User: What surface does this minibinder cover on its target, the STAS/SEC14 domain-containing protein from Sandaracinus amylolyticus?

Target: MASIRFDDSQFPLVVTEWPDGEITDAELEQWIAKCTAGWPRGRQITLHLGMRATGLTSLQRKRMSEFAKTNERMLAKVIVATAIVADSPVVRGIITAINWLAPPPYAQRVFARRGEAETWLREQLAADRAA

Starting binder: SYRDLYFFAPYLDGPIPVSPGIPPEQRRLAEEFLALARETLARLRAVEAQSSGEDLAERSRRVEARSDGRFRELDRRMLRVEAAQ

Backbone model:
Amino acid sequence: MASIRFDDSQFPLVVTEWPDGEITDAELEQWIAKCTAGWPRGRQITLHLGMRATGLTSLQRKRMSEFAKTNERMLAKVIVATAIVADSPVVRGIITAINWLAPPPYAQRVFARRGEAETWLREQLAADRAA
Amino acid sequence: SYRDLYFFAPYLDGPIPVSPGIPPEQRRLAEEFLALARETLARLRAVEAQSSGEDLAERSRRVEARSDGRFRELDRRMLRVEAAQ
Repeated sequence: MASIRFDDSQFPLVVTEWPDGEITDAELEQWIAKCTAGWPRGRQITLHLGMRATGLTSLQRKRMSEFAKTNERMLAKVIVATAIVADSPVVRGIITAINWLAPPPYAQRVFARRGEAETWLREQLAADRAA
Repeated sequence: SYRDLYFFAPYLDGPIPVSPGIPPEQRRLAEEFLALARETLARLRAVEAQSSGEDLAERSRRVEARSDGRFRELDRRMLRVEAAQ
């Protein structure tokens, strides 16, 4: 049975691995709670894996939008950068387009490979610490 | 995979918010990509409505093949814009 995997064992790197297929509303709320519980630990870089096959329902997308809006100030304060790994050019392009049209309050980029994403995230974190 | 278009249909079928102040080149390119995605999804849906079995698979592959070069070109242009940032 697939579920969202949340891994903060390498903080300040916080990793979410999205399952292939549907996500329950309860599972989404649990993930949101884990994210917010970790914000007091301070500035962090976040990595999202498995985005090629994950789809949110209309209601779940609305919930994510509300979460982002309600917490915009805290996200801007805590999140240094977010990287999304998607090996599909279609997925990468759609996510990039949406984020260019409605950018989040932190740096965000999409990558084909995890290694590239982690390298970029570490650069963002180093730049943040030097400022 | 073009199967991913169906997962994004709720985003593609509705309005996508546009923030003020987006660089015009980025806005045009983003809108072009989403227009291609919408067009491709509409063609795939039309094939599904008219076909089944092996005919469905063959016609779907032709739609995907026609869009593939444009998706790759737009993806490459988007990556170039990000690298220039």

Model: It covers a largely hydrophobic helical stretch of the target, including V90, I94, A97, W100 and L101, using three helices and a loop. All structures and binding outcomes here are computed, not measured.

User: The first trial changes the binder from I to K at position 22 and L to M at position 29. Would binding suffer?

Model: Yes, predicted binding suffers greatly, so the starting design remains the current lead. Binder I22 rests against target L101, whereas K22 meets target W100, which position 29 touches both before and after. Losing a branched hydrocarbon beside L101 may be the cost, but the mutations are not tested separately.

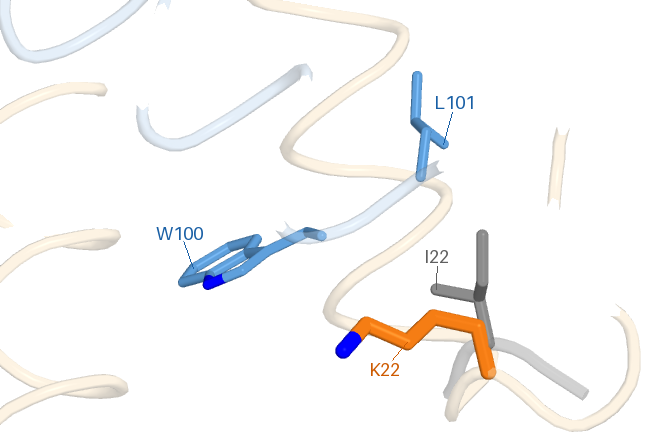
I to K at position 22 near target W100 and L101, with the old side chain gray, the new one orange and target residues blue. In every panel, a dashed line is a polar contact in that particular model; some don't hold up in repeat predictions, and the text doesn't count them.

User: Does A to L at position 30 disrupt association with the target?

Model: Yes, modelled association weakens, and the mutation is dropped. Binder A30 fits against target A97, W100 and L101. Leucine loses W100, and the backbone hydrogen bond from binder S19 to target L101 disappears, suggesting that the added bulk displaces the binder's loop.

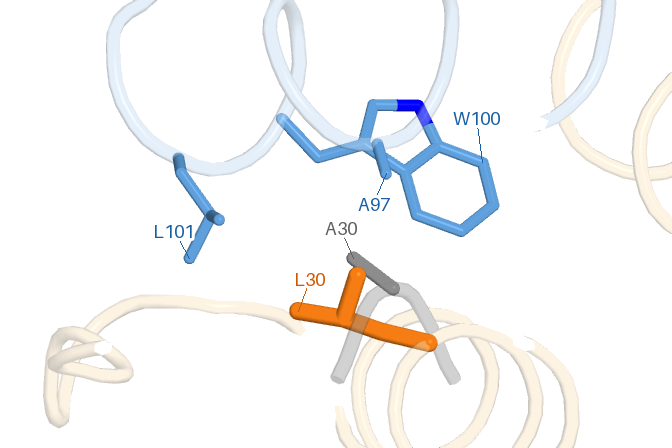
A to L at position 30, with target A97, W100 and L101.

User: Would L to R at position 34 tighten or loosen the grip?

Model: Loosen it, by prediction, so leucine stays. Binder L34 lies against target I94 and A97, while arginine finds no lasting contact. A charged group probably suits this nonpolar patch poorly.

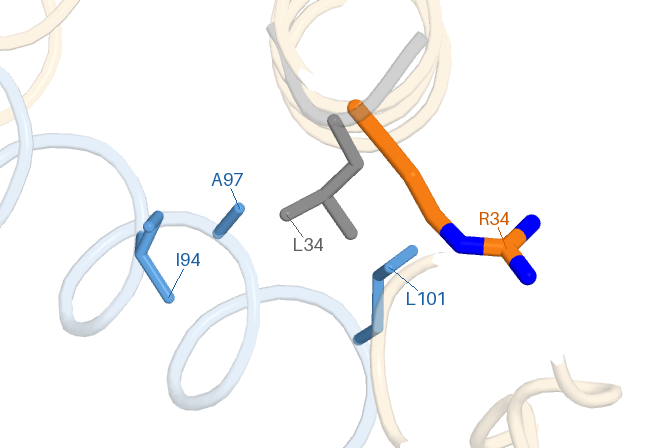
L to R at position 34, with target I94, A97 and L101.

User: With V to T at position 18 and Q to E at position 50, would binding suffer?

Model: No, predicted binding improves, and both enter the current lead. Binder T18, similar in shape to valine, keeps the contact with target L101, and position 50 stays off the interface. Binder F7 and P10 gain contacts with target T54 and R61, respectively, though neither mutation can be credited alone.

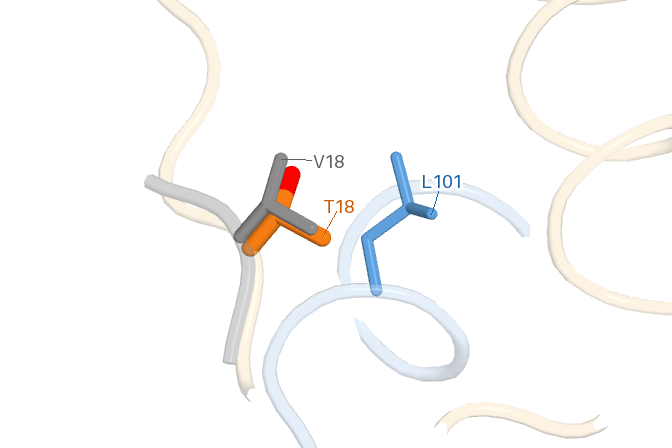
V to T at position 18, with target L101.

User: Does L to A at position 34 disrupt association?

Model: Yes, severely in the prediction, and the current lead stands. Alanine loses leucine's contacts with target I94 and A97. Since arginine loses them too, the position seems to need both hydrophobic character and reach.

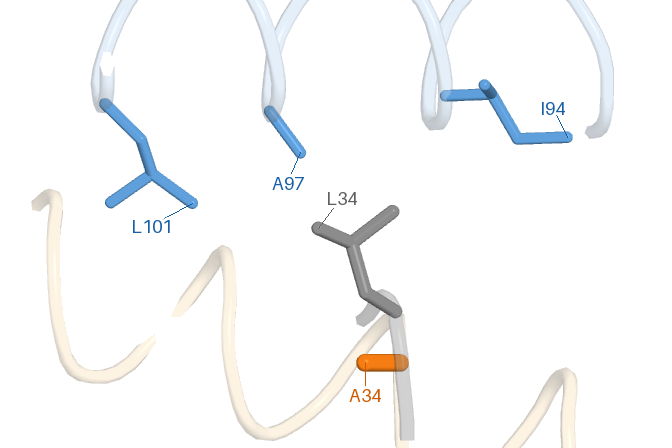
L to A at position 34, with target I94, A97 and L101.

User: Would D to R at position 4, with R to G at position 27, tighten or loosen the grip?

Model: Likely neither: the prediction is about level, and the pair is left behind. Binder R4 keeps touching target V91 and forms a salt bridge with target D87, but repulsion from nearby target R52 may offset that. Binder position 27 only grazes target L101 either way.

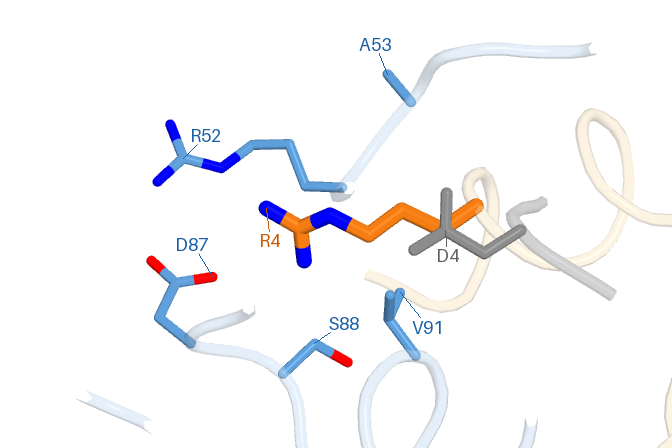
D to R at position 4, with target R52, D87 and V91.

User: Would binding suffer from D to Q at position 4?

Model: No, it is expected to hold steady, and the current lead is unchanged. The neutral glutamine touches target R52 as well as V91, with no evident benefit.

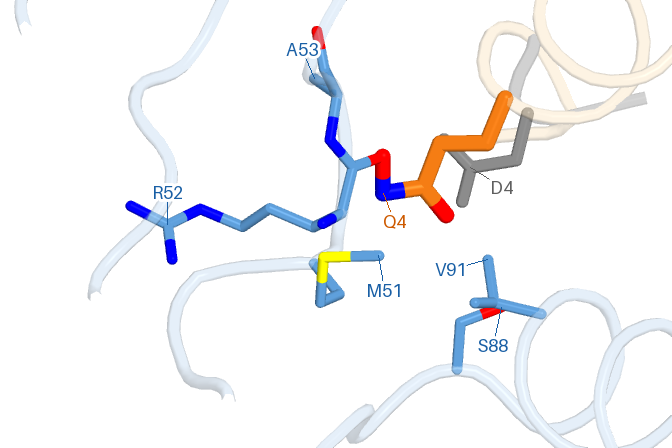
D to Q at position 4, with target R52 and V91.

User: Do D to M at position 4 and V to W at position 81 disrupt association?

Model: No, computed association is essentially unaffected, and neither is kept. Binder M4 reaches target R52 and A53 besides V91, while binder W81 meets target W100 as valine does. Together, the larger side chains bring no clear gain.

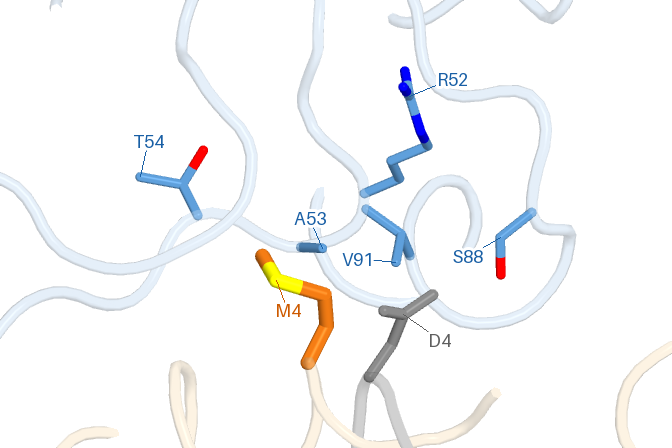
D to M at position 4, with target R52, A53 and V91.

User: Would Q to K at position 26 and L to Q at position 79 tighten or loosen the grip?

Model: Tighten it, the prediction says, and both join the current lead. Binder K26 still lies against target W100, where a positive charge could favor the aromatic ring. Binder Q79 brushes target T96, R109 and V110, whereas leucine has no stable contact, and binder E82 gains a hydrogen bond to target W100. Either mutation could be responsible.

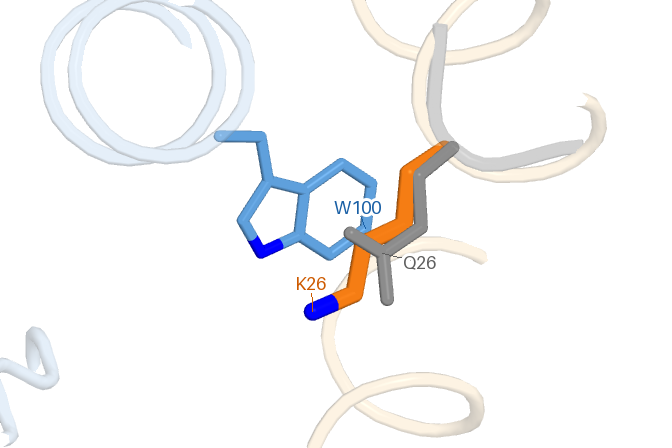
Q to K at position 26, with target W100.

User: If I to T at position 22 were made, would binding suffer?

Model: No, predicted binding holds steady, and isoleucine is retained. Threonine exchanges nonpolar contacts with target L101 and P103 for a hydrogen bond to the backbone of target W100, apparently an even trade.

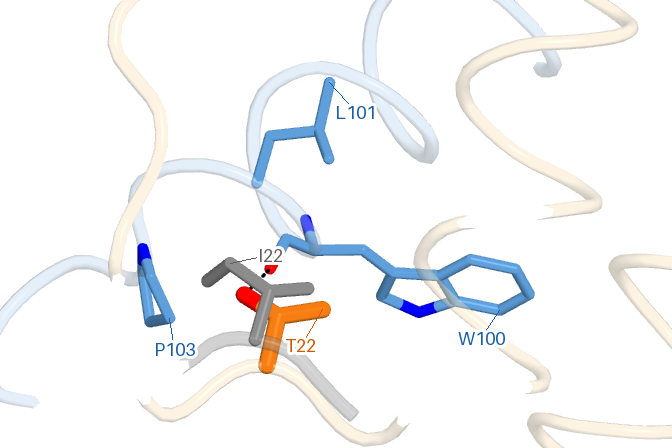
I to T at position 22, with target W100, L101 and P103.

User: Does A to L at position 30 disrupt association when paired with R to Q at position 72?

Model: No, modelled association stays about the same, and neither is adopted. Binder L30 keeps alanine's contacts with target A97 and L101, while binder Q72 loses most of arginine's contact with target P89. The backbone hydrogen bond of binder S19 vanishes again, so that loss alone does not decide the outcome. New contacts, including a hydrogen bond from binder Q79 to target T96, may compensate here.

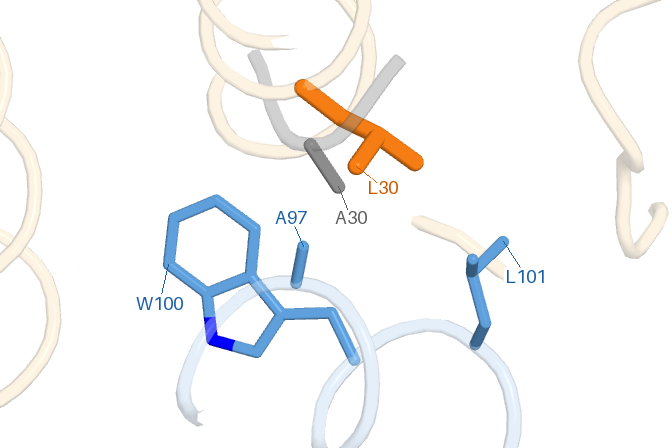
A to L at position 30, with target A97, W100 and L101.

User: Would S to M at position 19 and E to Q at position 82 tighten or loosen the grip?

Model: Neither, going by the prediction, so the current lead stays. Binder M19 preserves the backbone bond to target L101 and adds contacts with target A102 and P103. Binder Q82 gives up target W100 for hydrogen bonds with target R109 and V110. Gains and losses may cancel.

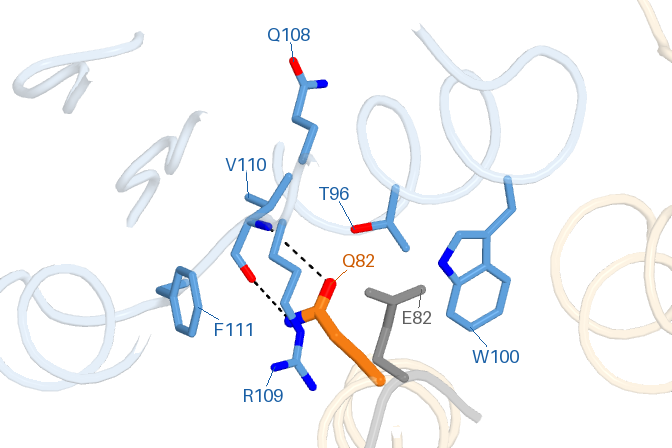
E to Q at position 82, with target W100, R109 and V110.

User: Would binding suffer with E to D at position 82?

Model: No, it is predicted to improve, making this the current lead. Both acids hydrogen-bond to target W100 and sit against target R109, so the contacts do not explain the gain. Perhaps the shorter side chain gives up less freedom on binding.

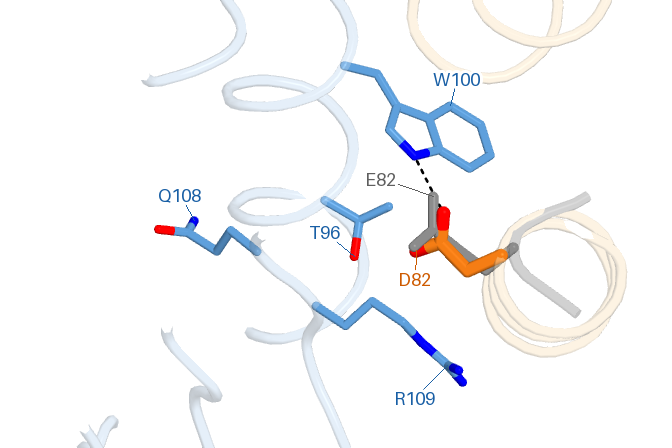
E to D at position 82, with target W100 and R109.

User: Does A to I at position 37 disrupt association?

Model: Yes, computed association falls sharply, and alanine stays. Both residues touch target I94, but elsewhere binder I22 loses target P103, and binder D75 sits less snugly against target R92. The bulky, branched side chain may wedge the surfaces out of alignment.

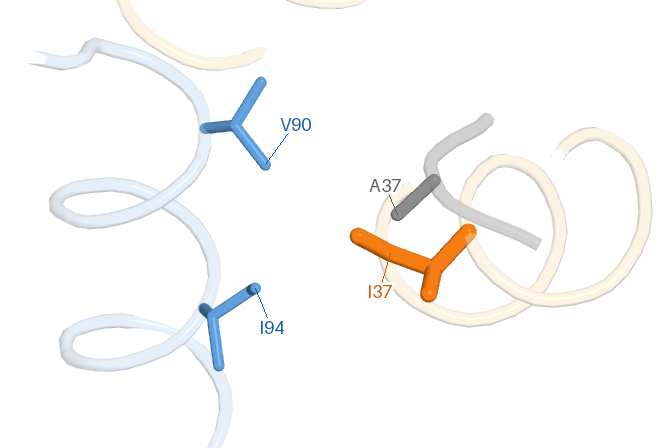
A to I at position 37, with target V90 and I94.

User: Would F to K at position 7 and D to N at position 82 tighten or loosen the grip?

Model: The expected grip loosens, and both are discarded. Binder F7 covers target A53, T54 and G55, whereas lysine only skims that area. Binder N82 keeps its contacts with target W100 and R109 but lacks the negative charge. The missing ring, the missing charge or both could matter.

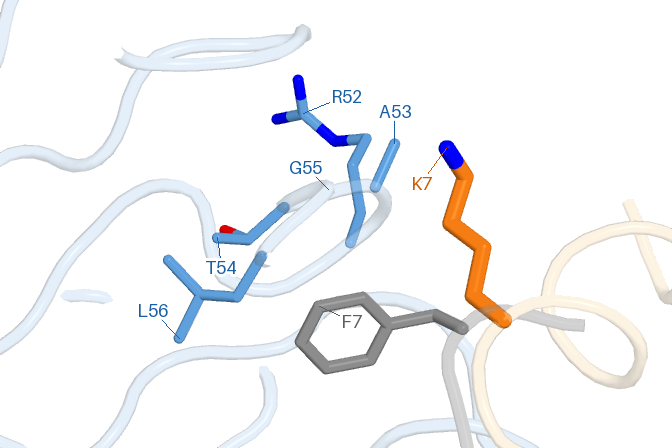
F to K at position 7, with target A53, T54 and G55.

User: If F to T at position 33 were made, would binding suffer?

Model: Yes, predicted binding suffers, so phenylalanine remains. Its ring spans target V90, G93 and I94, while threonine reaches only G93. Glycine's lack of a side chain probably leaves a hollow that a broad ring fills better.

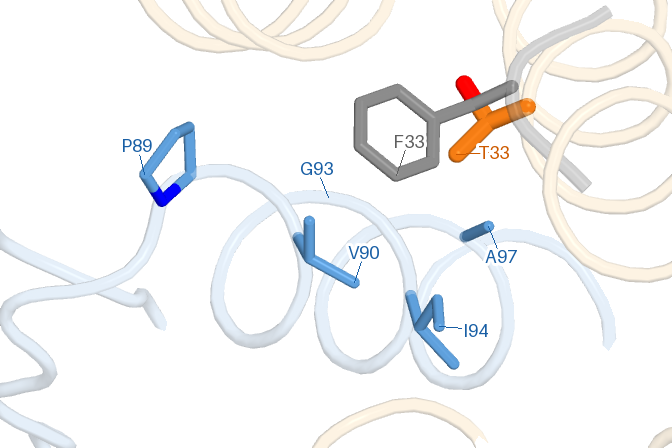
F to T at position 33, with target V90, G93 and I94.

User: Does D to P at position 4 disrupt association?

Model: No, modelled association strengthens, and proline enters the current lead. It keeps target V91 and adds target A53. Methionine also reaches A53 in its paired trial without a gain, so proline's rigidity near the start of the binder's first helix may be what helps.

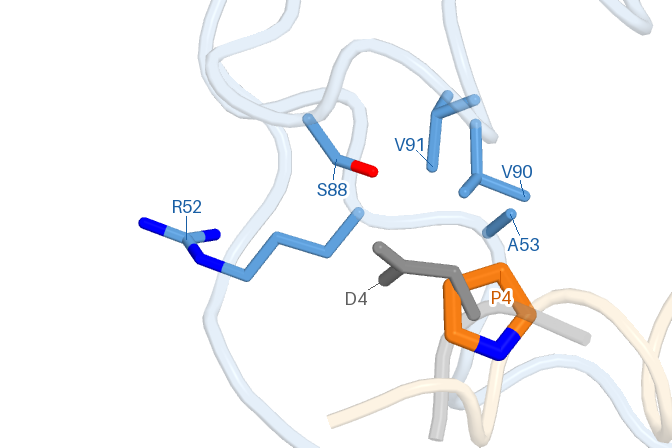
D to P at position 4, with target A53 and V91.

User: Which design comes out best overall?

Model: The current lead, predicted to bind far better than the start, with a confidently modelled interface. Its new residues are P4, T18, K26, E50, Q79 and D82.

Final binder: SYRPLYFFAPYLDGPIPTSPGIPPEKRRLAEEFLALARETLARLRAVEAESSGEDLAERSRRVEARSDGRFRELDRRMQRVDAAQ

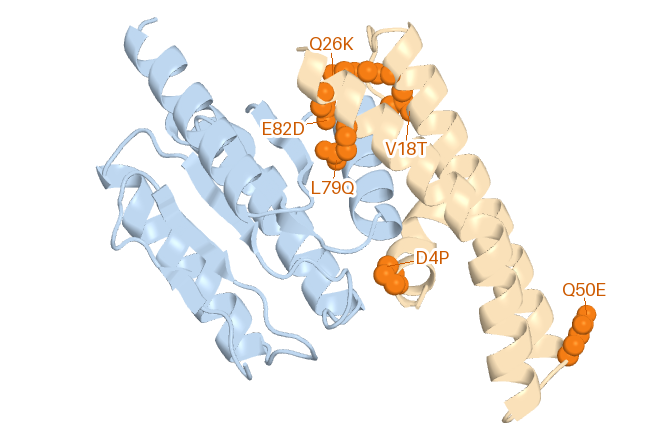
The final complex, with the target pale blue, the binder pale orange and side chains that differ from the start as orange spheres.

User: What does this target want from a binder?

Model: The predictions favor hydrophobic cover along the target's helix: an aromatic ring at binder position 33, leucine at 34 and a small residue at 37. Alanine is the safer choice at 30, where leucine's effect depends on context. At the edges they favor binder P4 beside target A53 and V91, and binder D82 beside target W100 and R109. Paired trials give less certain support to binder F7, T18, K26 and Q79.

They disfavor shrinking binder positions 33 or 34, arginine at 34, bulk at 37, and possibly lysine at 7 or 22. Extra contacts alone do not reliably improve predicted binding.